Scientist: The target is an acyl carrier protein from an Oscillospiraceae bacterium.

Target sequence: MLHSGKSRLVREIRLLSRTSLRQMGESKHMYETVKKLLVEELQIKEQDITPEAELSADLGINSIELANLVMLCEEKFGVTIEDEDIHKFITVGDVVAYLEANGHL

Starting minibinder: NSGLTREEIIKKYTAEFLKQLKQSWPKYKDWGEEKVKRFVRVFVRFVLPDEEDEDLKEESEEEVVKAFNKYRRSQ

A model of the two together, with the target as the first chain:
Amino acid sequence: MLHSGKSRLVREIRLLSRTSLRQMGESKHMYETVKKLLVEELQIKEQDITPEAELSADLGINSIELANLVMLCEEKFGVTIEDEDIHKFITVGDVVAYLEANGHL
Amino acid sequence: NSGLTREEIIKKYTAEFLKQLKQSWPKYKDWGEEKVKRFVRVFVRFVLPDEEDEDLKEESEEEVVKAFNKYRRSQ
């Protein structure tokens, strides 16, 4: 165990935390927007929606509804979701992360 | 044995979805053929997520039919 390892790690965590707080603010806006979409367009219960919730297994969204979600996201956020990226849509957080990386609010 | 390719499945079910739009599904009525084809491409990718064309079988199309009919009945 390095003598200064804890101090350096804490400092690195604090630096990441400052950057993450700004990114979390931006991510919170996208997360809330995606949550609103799920509630309003797909009638998912708000209480069931978390970043870790699986769209199919936890929220019960079927393949057609997932396709609708993709179309809605493309329209609302000005993205084109590539075929090879579609299978990455497993959790709510995956959708949010993709839209943050590629979307236009 | 080879069933339909992914593109052949998409083309076939784009036609079927367009028929349904004209008769039953007013929320999609303003969709043109290109938008319907895009929707079906995405839908088929969710049903058949990682299958290459050479891996597709007649049973692959049956899964698409099953998912499509389930959606039809829920409308």

All structures and binding effects here are computed predictions, not measurements.

Hey, K35R/R38L in the binder: good idea or bad idea for binding?

Colleague: Bad idea; predicted binding drops sharply. Binder K35 and R38 both rest on target M71. K35 also forms a salt bridge with target E75, while R38 pairs with E74 and D83 and hydrogen-bonds to the I81 backbone. The variant has no reliable placement, plausibly because leucine cannot replace those polar links. The start remains the running best.

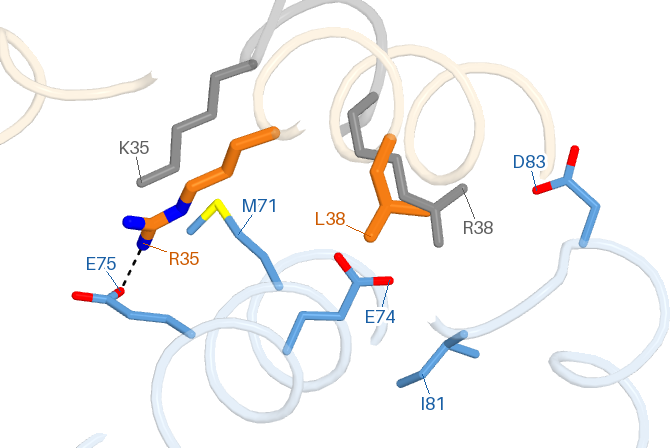
K35R/R38L beside target M71, E74, E75 and D83, with old side chains gray, new ones orange and target residues blue. Each close-up shows one of several predicted models, with close polar atoms joined by dashes; some don't hold up in repeat predictions, and the text doesn't count them.

Scientist: Label the F43H/R45E variant as gain, loss, or neutral with respect to binding.

Colleague: A large predicted loss, with no dependable pose. In the binder's second helix, F43 covers target S63 and I64, and R45 pairs with target D83. Histidine is more polar than phenylalanine, and glutamate would face a like charge, so either could be responsible.

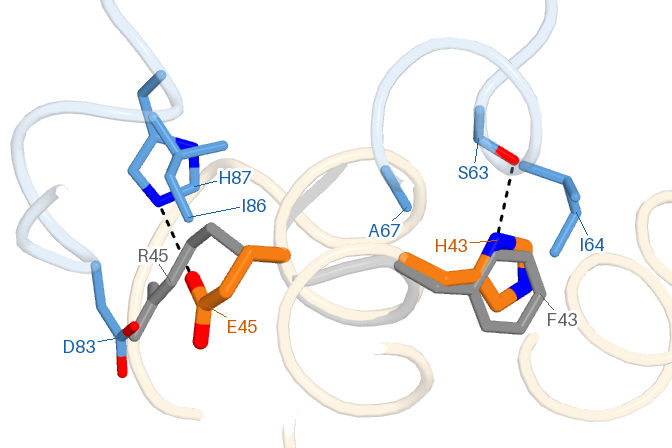
F43H/R45E near target S63, I64, D83 and I86.

Scientist: How would K35N/F43L change the interaction with the target?

Colleague: It would greatly weaken it in the model, which finds no convincing complex. Asparagine lacks the charge to pair with target E75, and leucine offers target I64 less surface than the ring does.

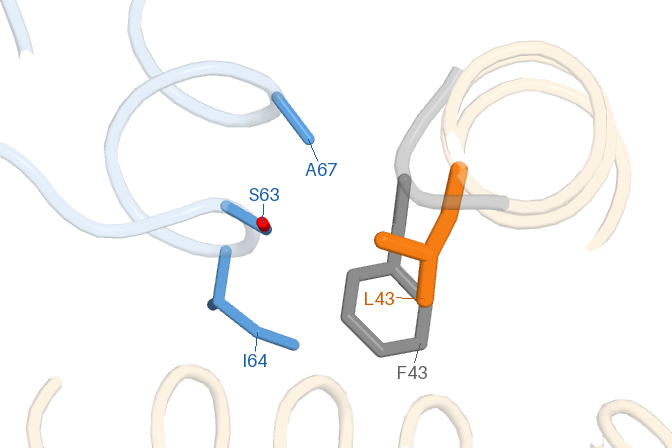
F43L overlaid on the earlier pose, with target S63, I64 and A67.

Scientist: Is R38S/V42A a good idea or a bad one?

Colleague: Bad; expected affinity falls steeply and the docking becomes uncertain. Serine gives up the arginine's reach to target E74 and D83, while alanine trims a valine that sits against target A67, V70 and I86. Their effects can't be separated here.

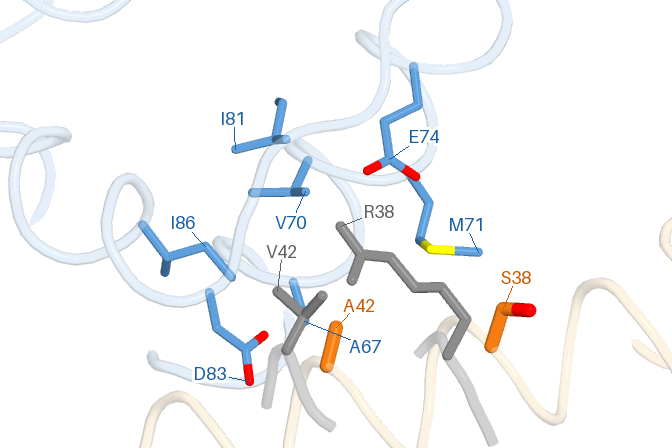
R38S/V42A overlaid on the earlier pose, with target A67, V70, E74, D83 and I86.

Scientist: Gain, loss or neutral for Y28S/K35W?

Colleague: Loss, and a large one by prediction. Binder Y28, in the first helix, only grazes target N68, though its ring may support the binder's own fold. Tryptophan at 35 adds bulk and removes the charge facing target E75. No trustworthy pose emerges.

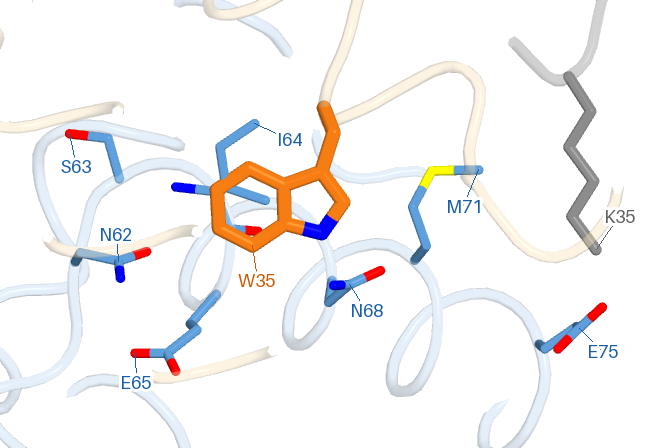
K35W overlaid on the earlier pose, with target N68, M71 and E75.

Scientist: What would R45S/F46I do to the interaction?

Colleague: It likely wouldn't change predicted binding. Serine still touches target D83, without the salt bridge. Isoleucine keeps the phenylalanine's contacts with target S63, L66, A67 and I86, missing only V70. Neither that bridge nor that ring seems essential, but the changes aren't kept.

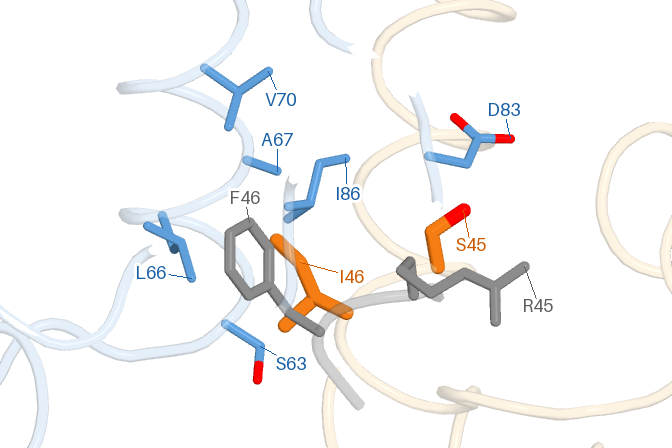
R45S/F46I against target L66, A67, V70, D83 and I86.

Scientist: Y28W/F46W: good idea or bad?

Colleague: Bad idea; modeled binding drops. Binder W28 gains a hydrogen bond to target N68. W46 reaches target F89 and holds L66 and I86, but leaves S63, A67 and V70. The larger ring may fit this hydrophobic patch less well.

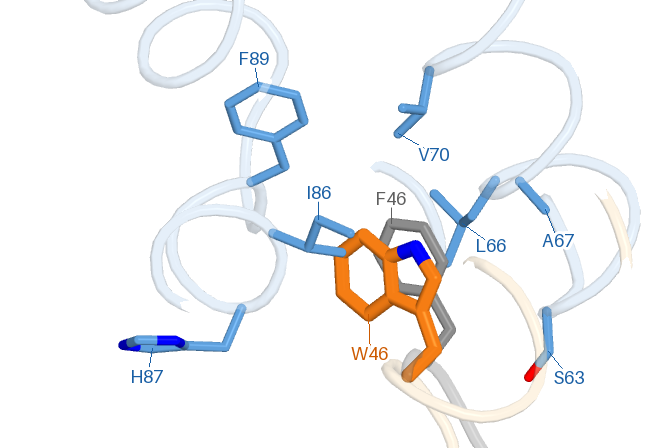
F46W among target L66, A67, V70, I86 and F89.

Scientist: How do you label F39N/R41G?

Colleague: Neutral, as predicted, so the start stays. Binder F39 lies across target I64, A67, N68 and M71; asparagine keeps M71 and hydrogen-bonds to the I64 backbone. Glycine drops a marginal contact with target D83. The binder shifts, bringing its F17 and Q20 onto the target but breaking the salt bridge to target E75, so gains and losses may cancel.

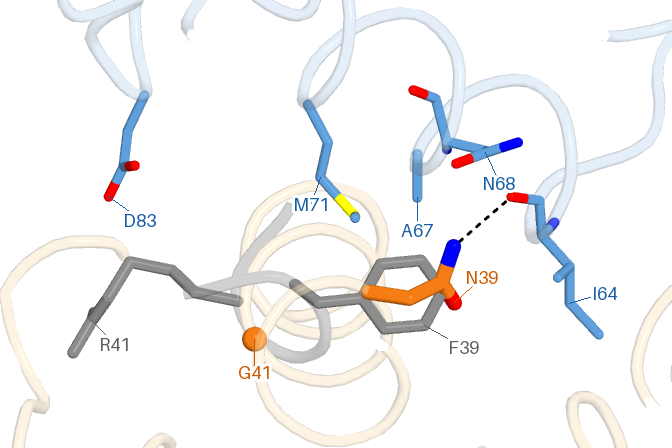
F39N/R41G with target I64, A67, N68, M71 and D83.

Scientist: How would F39Y/V42M affect the interaction?

Colleague: It would weaken it, going by the prediction. Tyrosine keeps the ring's contacts and adds a hydrogen bond to the target's I64 backbone. However, methionine loses target I86, and binder F46 leaves target S63. Extra bulk in the middle of the interface may hinder close seating.

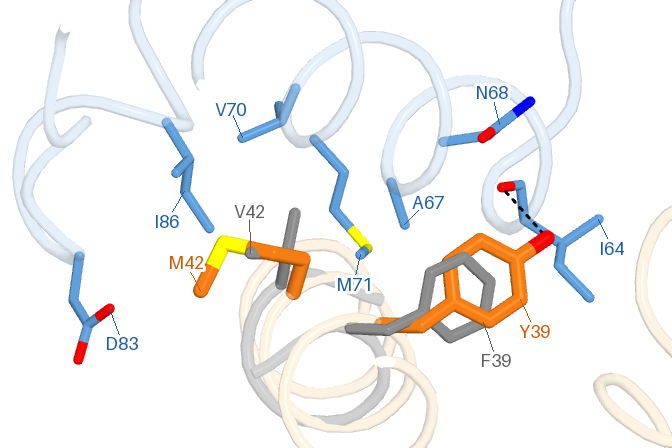
F39Y/V42M facing target I64, A67, V70 and I86.

Scientist: Good idea or bad to try R38Q/F39H?

Colleague: Bad; computed affinity falls. Glutamine still touches target M71 but loses both salt bridges and the backbone hydrogen bond, and histidine loses target I64. The binder moves, and its F46 lets go of target A67 and V70. New contacts from its first helix apparently don't compensate.

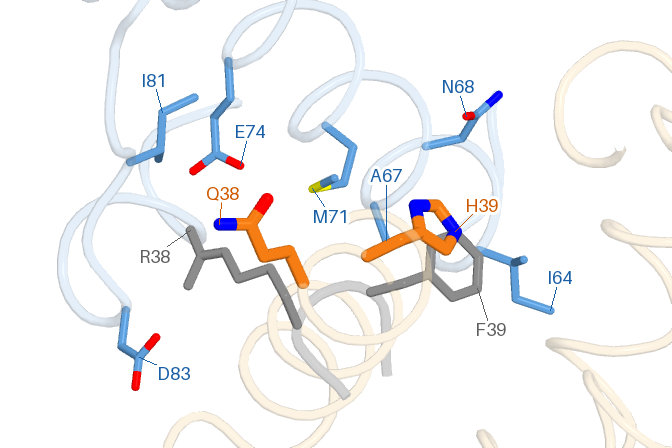
R38Q/F39H near target I64, M71, E74, I81 and D83.

Scientist: And your label for R38N/R41L?

Colleague: A heavy predicted loss, with the binder's position unresolved. Asparagine is too short and uncharged to span target E74 and D83 as R38 does, and leucine removes a second positive charge near D83.

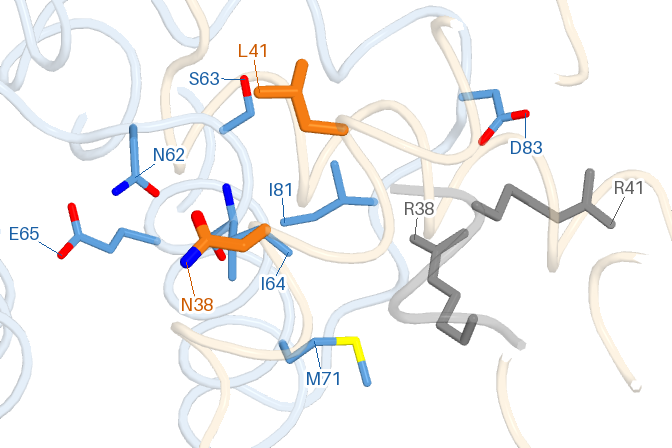
R38N/R41L overlaid on the earlier pose, with target M71, I81 and D83.

Scientist: How would V42R/D50E change things?

Colleague: It would weaken the modeled interaction. Binder R42 keeps the valine's contacts and adds target E74, D83 and the I81 backbone. But binder R38 loses that backbone bond and R45 loses its salt bridge, suggesting that the arginines compete for partners. In the binder's loop, E50 loses the aspartate's faint contact with target H87.

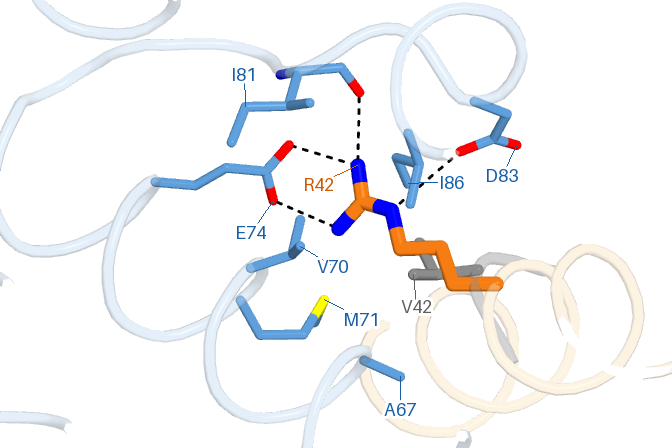
V42R with target V70, E74, I81, D83 and I86.

Scientist: Hey, F39L/R45Y: good idea or bad?

Colleague: Good idea; predicted affinity rises, and this becomes the running best. Leucine keeps target A67, N68 and M71 while releasing I64. Tyrosine lies against target D83 and I86, and binder R41 takes over the salt bridge to D83. Binder F46 also trades target S63 for F89. That sharing of packing and charge may help, though neither change is tested alone.

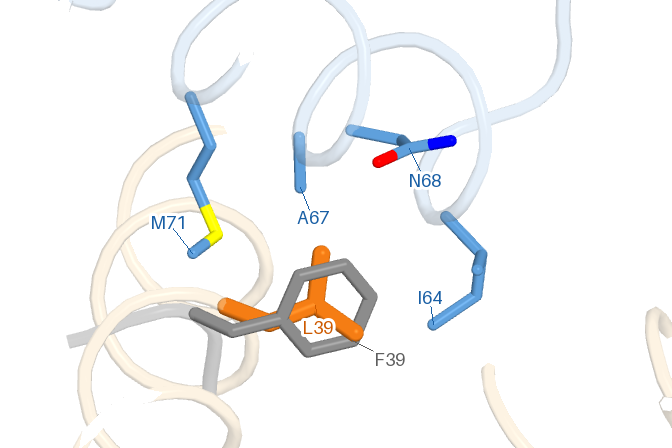
F39L beside target I64, A67, N68 and M71.

Scientist: On that background, is V42A/R72Q a gain, a loss or neutral?

Colleague: A large predicted gain, and both changes carry forward into the new running best. Alanine touches only target A67, yet binder Q20 now meets target N62 and hydrogen-bonds to the S63 and I64 backbone, while binder Y71 leaves the target. Position 72, in the third helix, has no stable contact either way. A smaller residue at 42 may let the binder settle differently, but Q72 could matter indirectly. The earlier loss with V42A came alongside removal of R38.

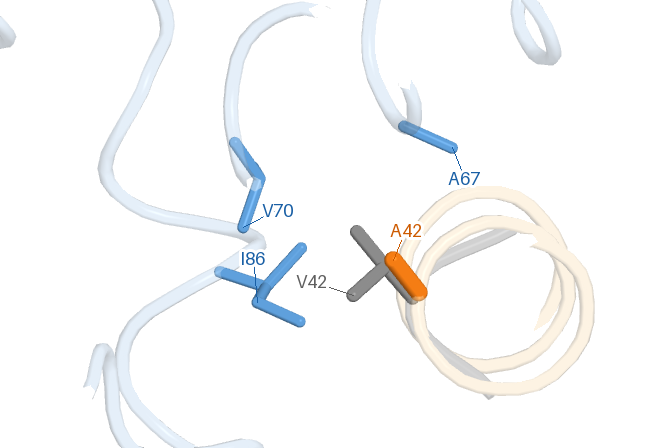
V42A opposite target A67, V70 and I86.

Scientist: What would Q23L/R41L do to binding?

Colleague: It would weaken it greatly, according to the model, leaving no credible pose. Binder Q23 merely brushes target N62, but R41 now forms a salt bridge with target D83, which leucine cannot do.

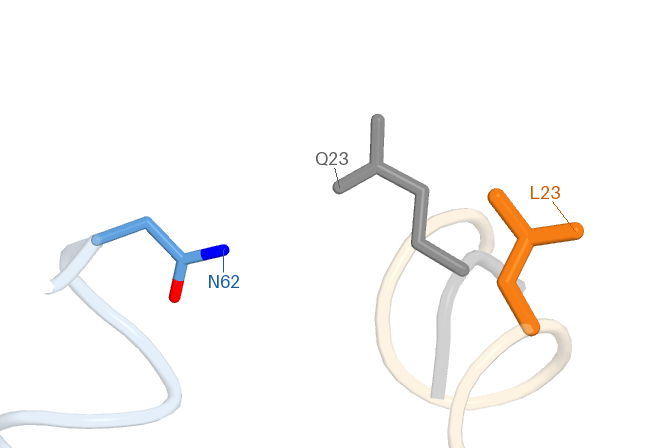
Q23L overlaid on the earlier pose, beside target N62.

Scientist: R41L/P49V, then: good or bad?

Colleague: Bad; expected binding plunges, again without a settled pose. Binder P49 hardly contacts target H87, though proline may shape its loop. The shared R41L points to the lost pairing with target D83, without proving it.

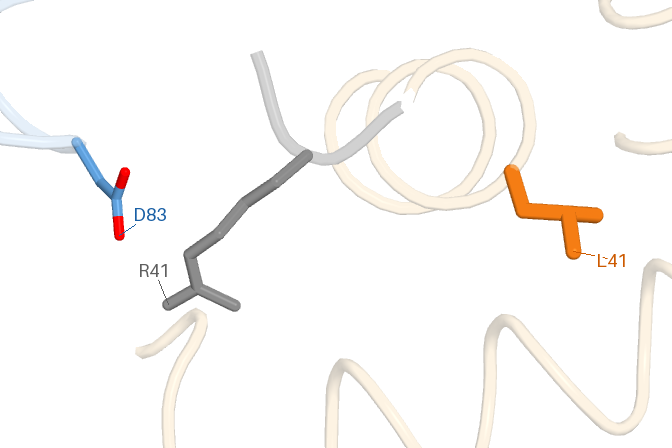
R41L overlaid on the earlier pose, beside target D83.

Scientist: Which label fits K27R/L39F?

Colleague: Loss, a large one in the prediction. Binder K27 hydrogen-bonds to the backbone of target E41, which arginine only skims. The restored phenylalanine regains target I64, but binder F17 loses it, and binder Q20 loses target N62 and its bond to S63. In this arrangement, the ring may crowd out the first helix.

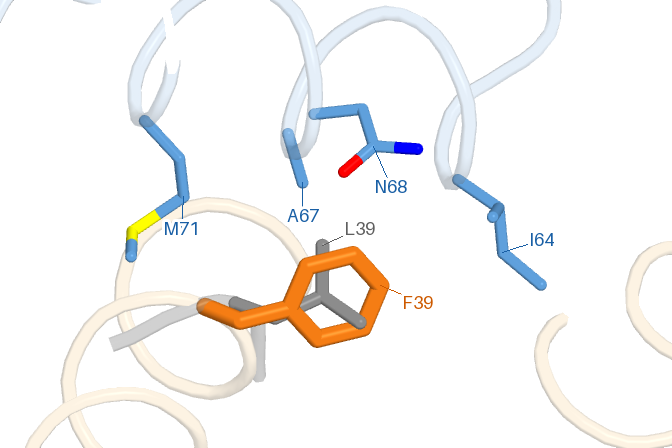
L39F against target I64, A67, N68 and M71.

Scientist: How would L39N/R41V alter the interaction?

Colleague: It would weaken it severely, as modeled, and no clear complex forms. Asparagine replaces hydrophobic packing against target A67 and M71, and valine cannot pair with target D83. Similar changes were tolerated in the starting design, perhaps because R45 was still there to supply a charge.

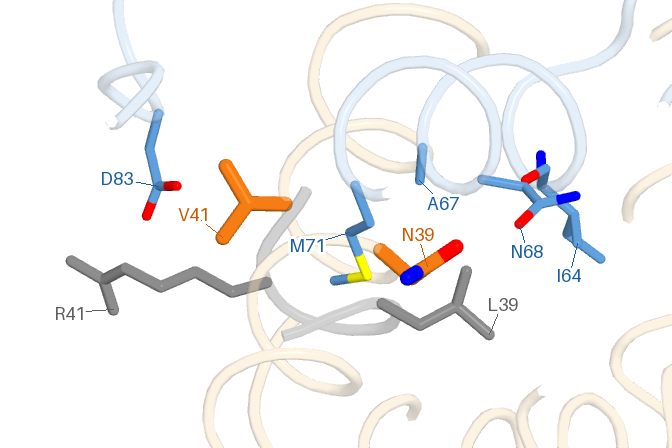
L39N/R41V with target A67, N68, M71 and D83.

Scientist: Is E16D/R38Q a good idea or a bad one?

Colleague: Bad idea; predicted binding drops steeply and the placement is doubtful. Binder E16 has no lasting target contact, although aspartate could destabilize its helix. The likelier cause is that glutamine forfeits the salt bridges to target E74 and D83.

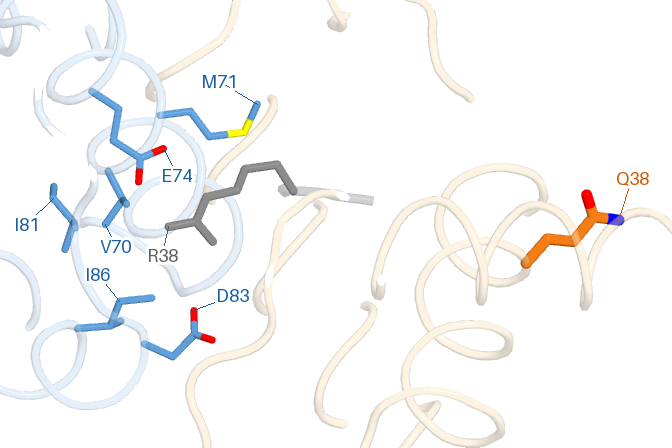
R38Q overlaid on the earlier pose, with target M71, E74, I81 and D83.

Scientist: Which design is best overall?

Colleague: The one carrying F39L/V42A/R45Y/R72Q, predicted to bind far better than the start, with a confidently modeled interface.

Final sequence: NSGLTREEIIKKYTAEFLKQLKQSWPKYKDWGEEKVKRLVRAFVYFVLPDEEDEDLKEESEEEVVKAFNKYQRSQ

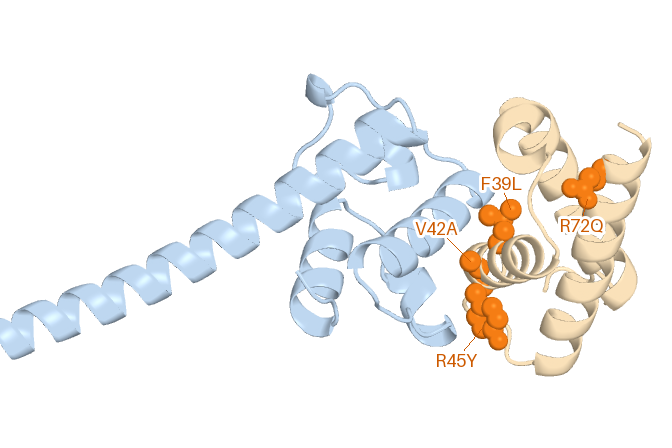
The final complex, with the target pale blue, the binder pale orange and side chains that differ from the start as orange spheres.

Scientist: So what does this target want from a binder?

Colleague: The predictions favor hydrophobic packing flanked by positive charge. Binder R38 serves target E74, D83 and the I81 backbone, and every design replacing it fares worse. Once position 45 is a tyrosine on target D83 and I86, R41 appears important for pairing with D83.

In the center, they favor leucine at binder 39 and alanine at 42 over target A67, with F43 on target I64 and F46 on target L66, V70, I86 and F89. Binder W31 and K35 cover target M71, while Q20 and K27 supply hydrogen bonds to the target backbone.

They argue against stripping the charge from 38 or 41 in this arrangement, placing an acid opposite target D83, or adding bulk at 39, 42 or 46. Because the changes all come in pairs, each single-position preference remains an inference.